# Pairing a minibinder with a glycosyltransferase surface

A strand edge offers backbone hydrogen bonds, but water already satisfies them. At this site on a glycosyltransferase family 2 protein from Priestia, the strand lies among helices and loops that mix hydrophobic and charged side chains, so a binder must repay the cost of displacing water from both kinds of surface.

The target sequence is: MNVPFTIVISTYNRKDLLERCIDSIVKQNYFSYEIIVIDDCSDKSSEHFICAKYPSVNYIYLDKNGGPCKARNIGISFAKNEWIIIMDDDDTMKEFSLLTISNAMSSIEYSNYPVLNFARTNGYLDMDYKVVRIQDYINRKVKGEFVPVIQKELFLKKGYGYPDIAIGGESILWMDIAKKEGIPTWLNSVCTLHTDAGNRLTDTKHQIKKANEYAKFQEKIIERYKDDYLRHNKKELYKRYKGAILYNLLSKNKSEAFNKLKSLIKLNPRFLYLILFIYFPSKSYAQILLLLRKVQRIKPIFTQS

The starting binder, 75 residues long, is: MKMKRYLVIFSVGEPEEFDGPGAKVRRSLVIKAPEDSTEEELVEKAKEHALENLELFKAQAKNGKVKLYKIIELD

Co-folded model of the target and the binder:
């Protein structure tokens, strides 16, 4: 039985990658789907080219850039089918992937799960299939990128949606769902992740500029999941605090770094030595970056769309 | 007599769920119509096609929130 899918693709200024993505879908020997493209205000929209080549694609152009999370939520709202696959415009769907997803769904009772996950080529799971819970994220038993398959009515009824957060919003969405519902997750890869996009953020100034956003992400993880971390893995909680402290120091937020250090010392006094980084951050800049590599949870290997 | 493909693009006004007042969305449809079709005939054919295929378009069209943006001949 072929499950009808709605495939939602958000795009911004990436016509050639979008074309490659759509080609990989239409080449599937699978006929029960629709494709919705949400163009997030591209400077030169691709609706003429894409619709001429793929007349059945539902191309929706937004006249204001709202980011990929808003674009995905809009695509979800327009979906006519109950099962929604969220794809990135720079990925390609592997041969037989729609059939693979449909067959995997028939192998479980899925009616109570708002979201199912299937790996992209960099996805990691510690077994071939499991219902992922929040402790699997905390203990790093699920990493890398996954393709979400969303049950529209249940997802919306439970109040879920892509949050409007610049860094880490998707991670929070998936961790919340894993905590409350569980996420049936397959290691079987259904999309190839390509690395040919040209966004290189190698500049130290760019890392410092993003450091405030990463600090806020670490703080939000601590705020929402501290008790889960305490229950499942205290060492991973300490890494979150270290990240929050170090990213706040890189962001020149000494007051907030000190507040997080105070909280960490209350949990474990062994971390008192970190006070040196608060008082001497300019001399320790390279050491802060090295420590971040060792302990960091920078936008980890979560599912991304 | 001769059929051509047309891309009919509608503006959908004031979808306030996006980000506040004044935001607009464009929706595109490909239709086939005779090469001597008038703009009005193309718009009506595209609206009929949309009503059959796009559930949310029905509500927007009924509420007067749909306006022609552009027609592009594809062939």

Every structure and binding outcome here comes from computation, not measurement.

## Round 1: p.Val25Ala

Q: Is p.Val25Ala likely to hurt the interaction with the target?

A: Yes, predicted binding falls sharply. Val25, in the binder's second strand, rests against target Leu62, while the alanine variant has no reliable placement. Losing hydrophobic bulk may be more than this version of the interface can absorb. The start remains the running best.

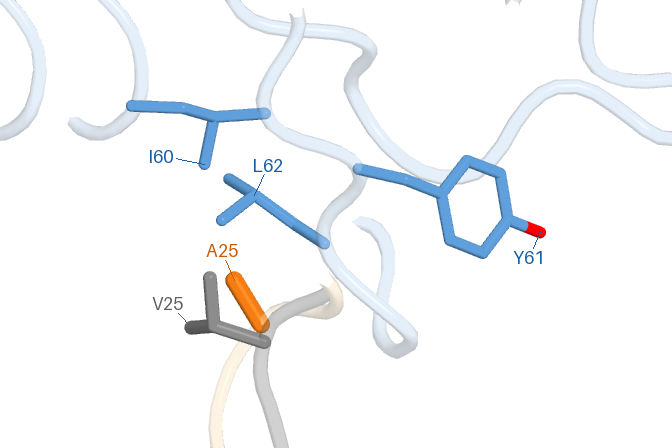
The p.Val25Ala variant is overlaid on the earlier pose, with the old side chain gray, the new one orange, and target Ile60, Tyr61 and Leu62 blue. Each close-up shows one of several predicted models, with close polar atoms joined by dashes; the text counts only contacts that most of the models share.

## Round 2: p.Leu74Asn

Q: Say the binder carries p.Leu74Asn. Gain, loss, or no real change in predicted binding?

A: A large loss. Binder Leu74, in the terminal loop, lies against target Ala52. Asparagine yields no dependable complex, perhaps because its polar amide is a poor partner for a methyl group. Leucine stays.

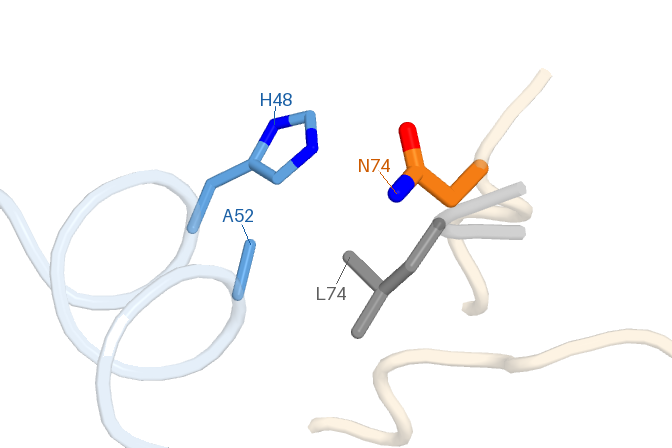
The p.Leu74Asn variant is overlaid on the earlier pose near target His48 and Ala52.

## Round 3: p.Leu7Arg

Q: Does p.Leu7Arg strengthen modelled binding?

A: No, it is predicted to get much weaker. Leu7, in the binder's first strand, meets His48 and Cys51 on a target helix. Arginine probably brings too much length and charge to this patch, and the variant, which cannot be placed with confidence, is dropped.

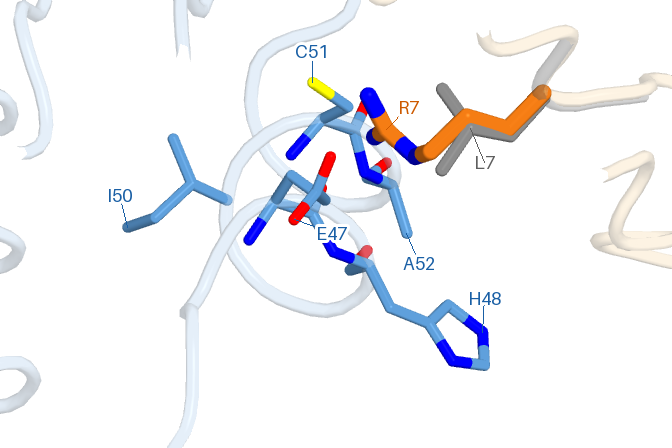
The p.Leu7Arg variant is overlaid on the earlier pose beside target Glu47, His48, Cys51 and Ala52.

## Round 4: p.Asp19Leu

Q: Does p.Asp19Leu cost anything in predicted binding?

A: No, it gains. Binder loop residue Asp19 only grazes target Lys70, whereas leucine settles against target Leu62 and Ile74. Covering these hydrophobic residues plausibly explains the improvement. Nearby, binder Pro21 adds a backbone hydrogen bond to target Lys64, which binder Ala23 now also contacts. This variant becomes the running best.

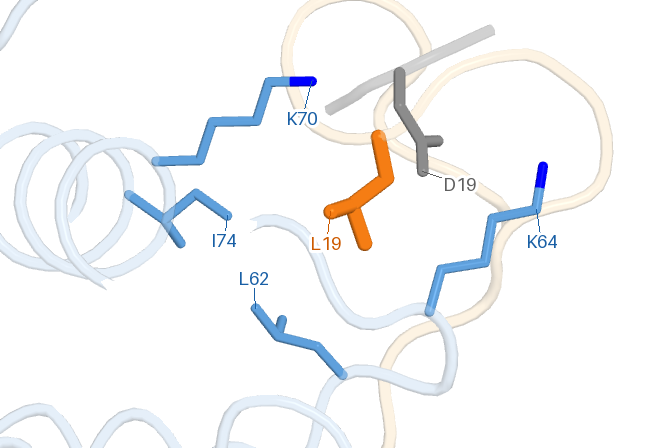
The p.Asp19Leu substitution is shown with target Leu62, Lys64, Lys70 and Ile74.

## Round 5: p.Arg26Leu

Q: Would you expect p.Arg26Leu to hurt the interaction?

A: Yes, the computed damage is severe. Arg26, in the binder's second strand, hydrogen-bonds to target Ser45, forms a salt bridge with target Glu47, and lies against target Tyr61 while their backbones pair. Leucine cannot supply the polar side-chain contacts, which may be why no convincing complex emerges. Arginine is kept.

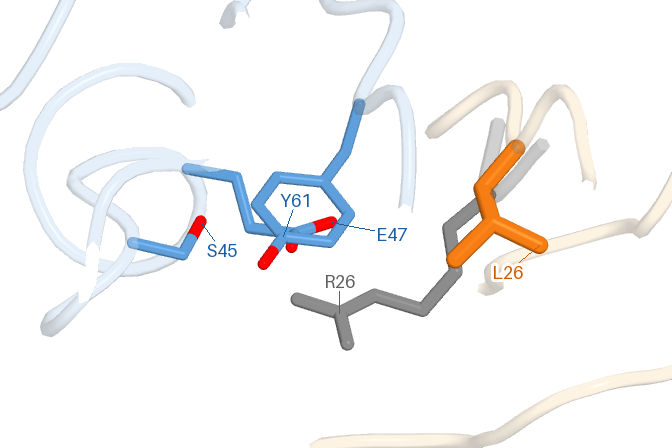
The p.Arg26Leu substitution is shown with target Ser45, Glu47 and Tyr61.

## Round 6: p.Phe18Tyr

Q: Suppose we introduce p.Phe18Tyr. Gain, loss, or no real change?

A: No real change is predicted. Binder loop residue Phe18 contacts target Ile74 and Ser77, while tyrosine meets Phe78 on the same target helix. One ring contact seems to replace another, and the running best keeps phenylalanine.

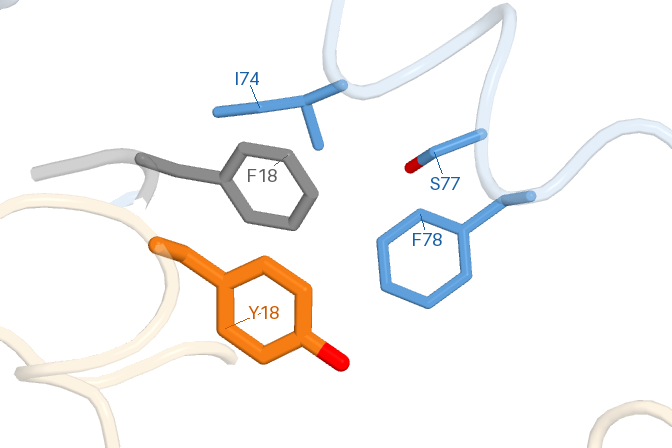
The p.Phe18Tyr substitution appears beside target Ile74, Ser77 and Phe78.

## Round 7: p.Arg26Asn and p.Leu56Ser

Q: Do p.Arg26Asn and p.Leu56Ser together strengthen binding?

A: No, predicted binding is far weaker, and neither is kept. The variant has no trustworthy pose. Asparagine is neutral and probably too short to replace binder Arg26 at target Ser45 and Glu47. Leu56, in the binder's second helix, only brushes target Asn58 and Phe78 beforehand. Round 5 makes the arginine's loss the likelier cause, but the effects are not separated.

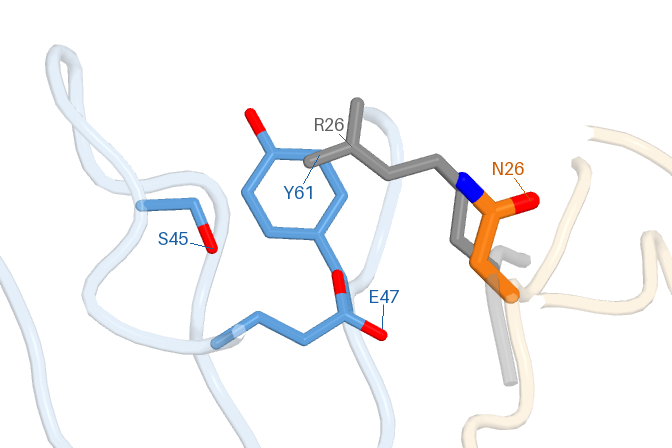
The p.Arg26Asn substitution appears beside target Ser45, Glu47 and Tyr61.

## Round 8: p.Ala59Met

Q: Does p.Ala59Met cost us any binding?

A: No cost; predicted binding holds. Ala59, in the binder's second helix, lightly touches target Phe78, and methionine finds no lasting contact. The extra length apparently goes unused, so the running best is unchanged.

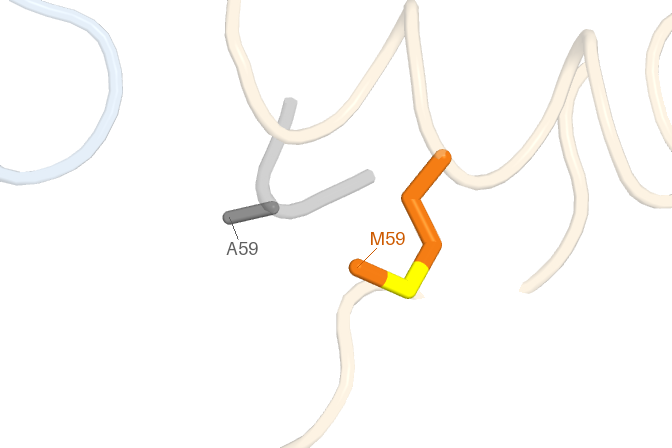
The p.Ala59Met substitution is shown with the old binder overlaid on the new pose and no target residue near enough to draw.

## Round 9: p.Leu74Glu

Q: Is p.Leu74Glu likely to harm the interaction?

A: Yes, a heavy loss is predicted. Replacing the binder leucine that covers target Ala52 again leaves no reliable complex. Both a neutral amide and a charged carboxylate fare badly here, suggesting a need for nonpolar contact. Leucine is retained.

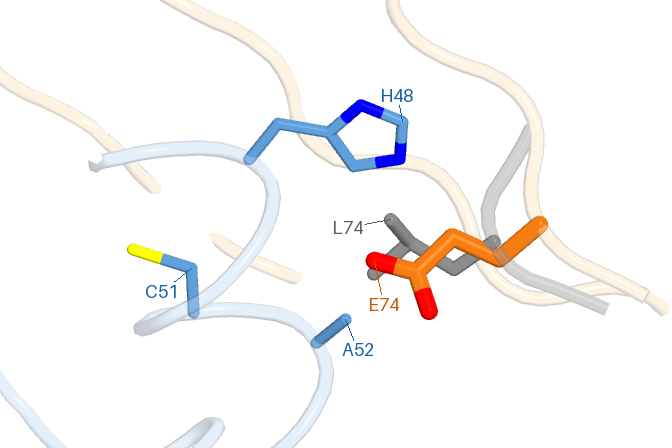
The p.Leu74Glu variant is overlaid on the earlier pose near target His48, Cys51 and Ala52.

## Round 10: p.Val25Ala and p.Arg27Val

Q: Say p.Val25Ala and p.Arg27Val come together. Gain, loss, or no real change?

A: A predicted gain, and both enter the running best. In the binder's second strand, position 25 goes from packing against target Leu62 to skimming target Ile60, Tyr61 and Leu62. Position 27 only grazes target Tyr59 and Ile60, before and after. Elsewhere, binder Asn53 gains packing and a hydrogen bond with target Lys80, and binder Ser28 takes over from binder Ile9 in packing against target Glu47.

The local contacts do not explain the gain, though valine may favor the strand's shape. Since p.Val25Ala alone fares badly in round 1, context evidently matters, but that context now includes binder Leu19 as well as Val27.

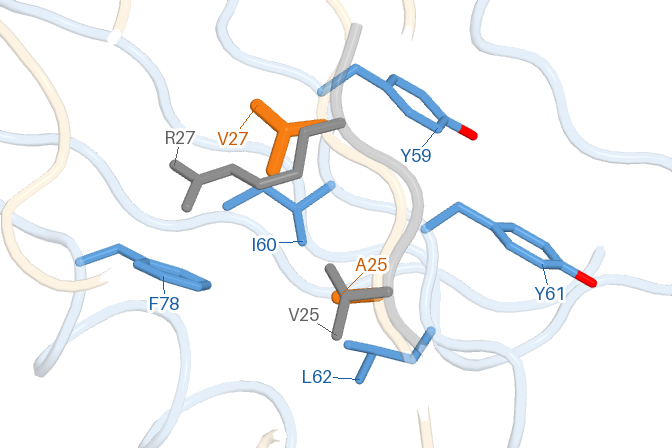
The p.Val25Ala and p.Arg27Val substitutions are shown with target Tyr59, Ile60, Tyr61, Leu62 and Phe78.

## Round 11: p.Leu19Met

Q: Does p.Leu19Met tighten binding to the target?

A: No, modelled binding gets weaker. Both side chains reach from the binder loop to target Leu62 and Ile74, and binder Leu54 even gains contact with target Asn58, so the contacts leave the loss unexplained. Flexible methionine may cost more to hold in place. Leucine stays.

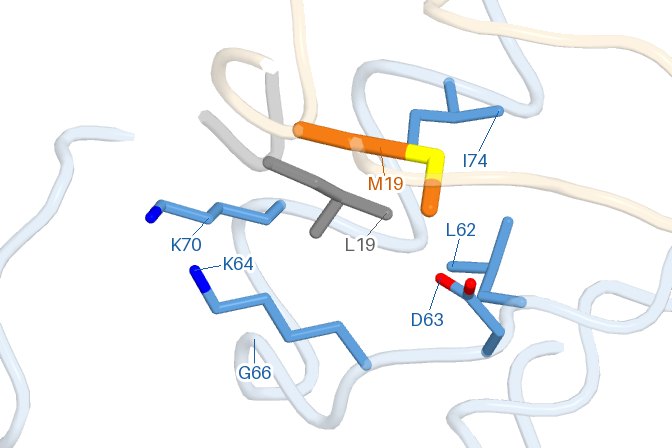
The p.Leu19Met substitution is shown among target Leu62, Lys64, Lys70 and Ile74.

## Round 12: p.Arg26Val

Q: Does p.Arg26Val carry a cost in binding?

A: Yes, a large predicted one. Valine generally suits strands, but it cannot reproduce binder Arg26's bonds to target Ser45 and Glu47, and the variant finds no dependable placement. Strand preference alone seems insufficient, and the running best keeps arginine.

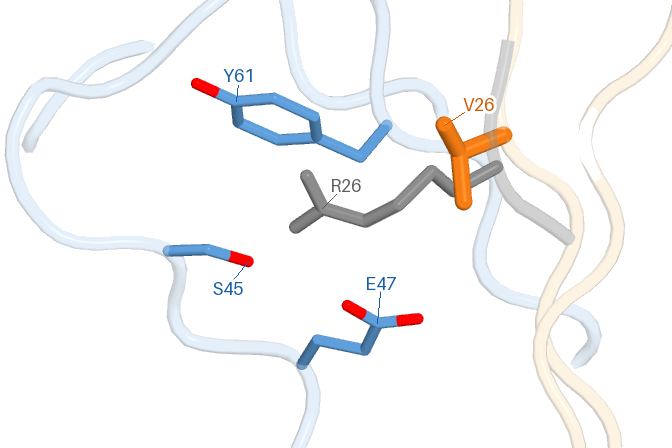
The p.Arg26Val substitution is drawn with target Ser45, Glu47 and Tyr61.

## Round 13: p.Ala23Leu

Q: Could you say whether p.Ala23Leu is likely to hurt the interaction?

A: No harm is predicted; it stays about the same. Either residue in this binder loop rests on target Lys64. Binder Leu54 gains contact with target Asn58, and binder Glu55 with target Phe78 and Lys80. However, binder Phe18, Leu19 and Ser28 lose their packing against target Ile74, Leu62 and Glu47, respectively. The shifts may cancel, and alanine is kept.

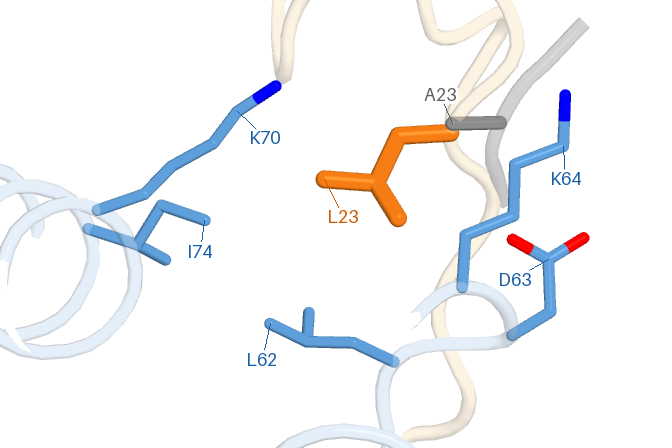
The p.Ala23Leu substitution is drawn with target Leu62, Asp63, Lys64, Lys70 and Ile74.

## Round 14: p.Glu14Leu

Q: Suppose the binder takes p.Glu14Leu. Gain, loss, or no real change?

A: A large predicted gain, making this the running best. Binder loop residue Glu14 has no stable target contact, and leucine only brushes target Leu62, which seems too little to explain the effect. New packing appears elsewhere: binder Leu19 on target Lys70, binder Val27 on target Phe78, and binder Leu54 on target Ile36. Removing a charge beside a hydrophobic patch may let the whole binder sit closer.

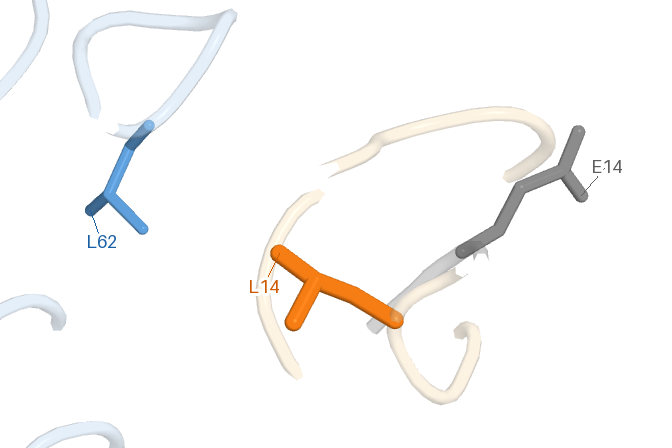
The p.Glu14Leu substitution is shown near target Leu62.

## Round 15: p.Glu52Phe

Q: Does p.Glu52Phe strengthen binding?

A: No, computed binding stays about the same. Glu52, in the binder's first helix, scarcely reaches target Lys80. Phenylalanine lies against that lysine, but binder Asn53 loses its hydrogen bond and packing there. The trade appears even, and glutamate stays.

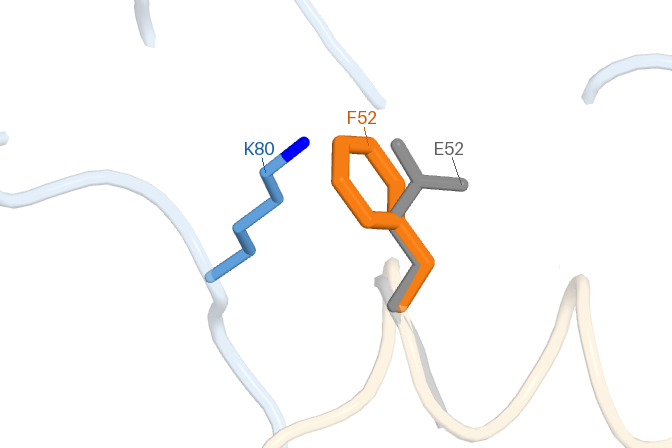
The p.Glu52Phe substitution is shown near target Lys80.

## The resulting design

The overall best carries p.Glu14Leu, p.Asp19Leu, p.Val25Ala and p.Arg27Val, and its predicted binding is far better than the start's.

Its sequence is: MKMKRYLVIFSVGLPEEFLGPGAKARVSLVIKAPEDSTEEELVEKAKEHALENLELFKAQAKNGKVKLYKIIELD

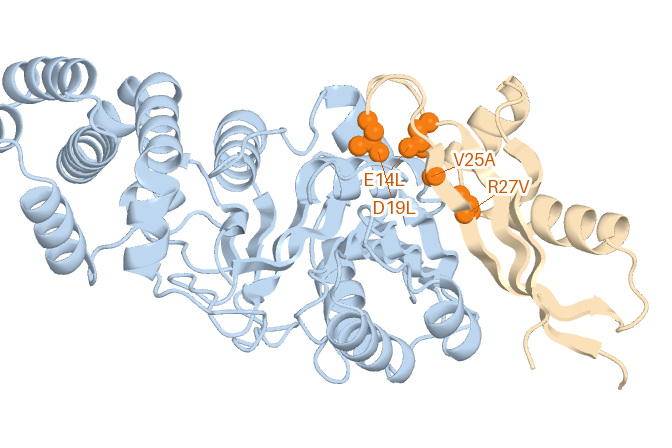
The whole complex shows the target in pale blue and the binder in pale orange, with side chains that differ from the start as orange spheres.

## What this target wants

The predictions favor a binder strand whose Lys24, Arg26 and Ser28 pair backbones with target Asp63, Tyr61 and Tyr59. Binder position 26 appears to need arginine's reach and charge for target Ser45 and Glu47, since every tested variant lacking it fares far worse.

Around that polar anchor, they favor hydrophobic side chains. Binder Leu7 and Leu74 cover the target helix bearing His48, Cys51 and Ala52. Binder Leu19 covers target Leu62 and Ile74, outperforming aspartate and methionine, and leucine beats glutamate at binder position 14. Binder Val27, Leu54, Leu56 and Phe57 gather around target Phe78, though their separate contributions are untested.

The predictions argue against arginine at binder position 7 and polar residues at 74, and they support alanine at 25 only in designs that also carry Leu19 and Val27. The larger side chains tried at binder positions 18, 23, 52 and 59 bring no expected gain.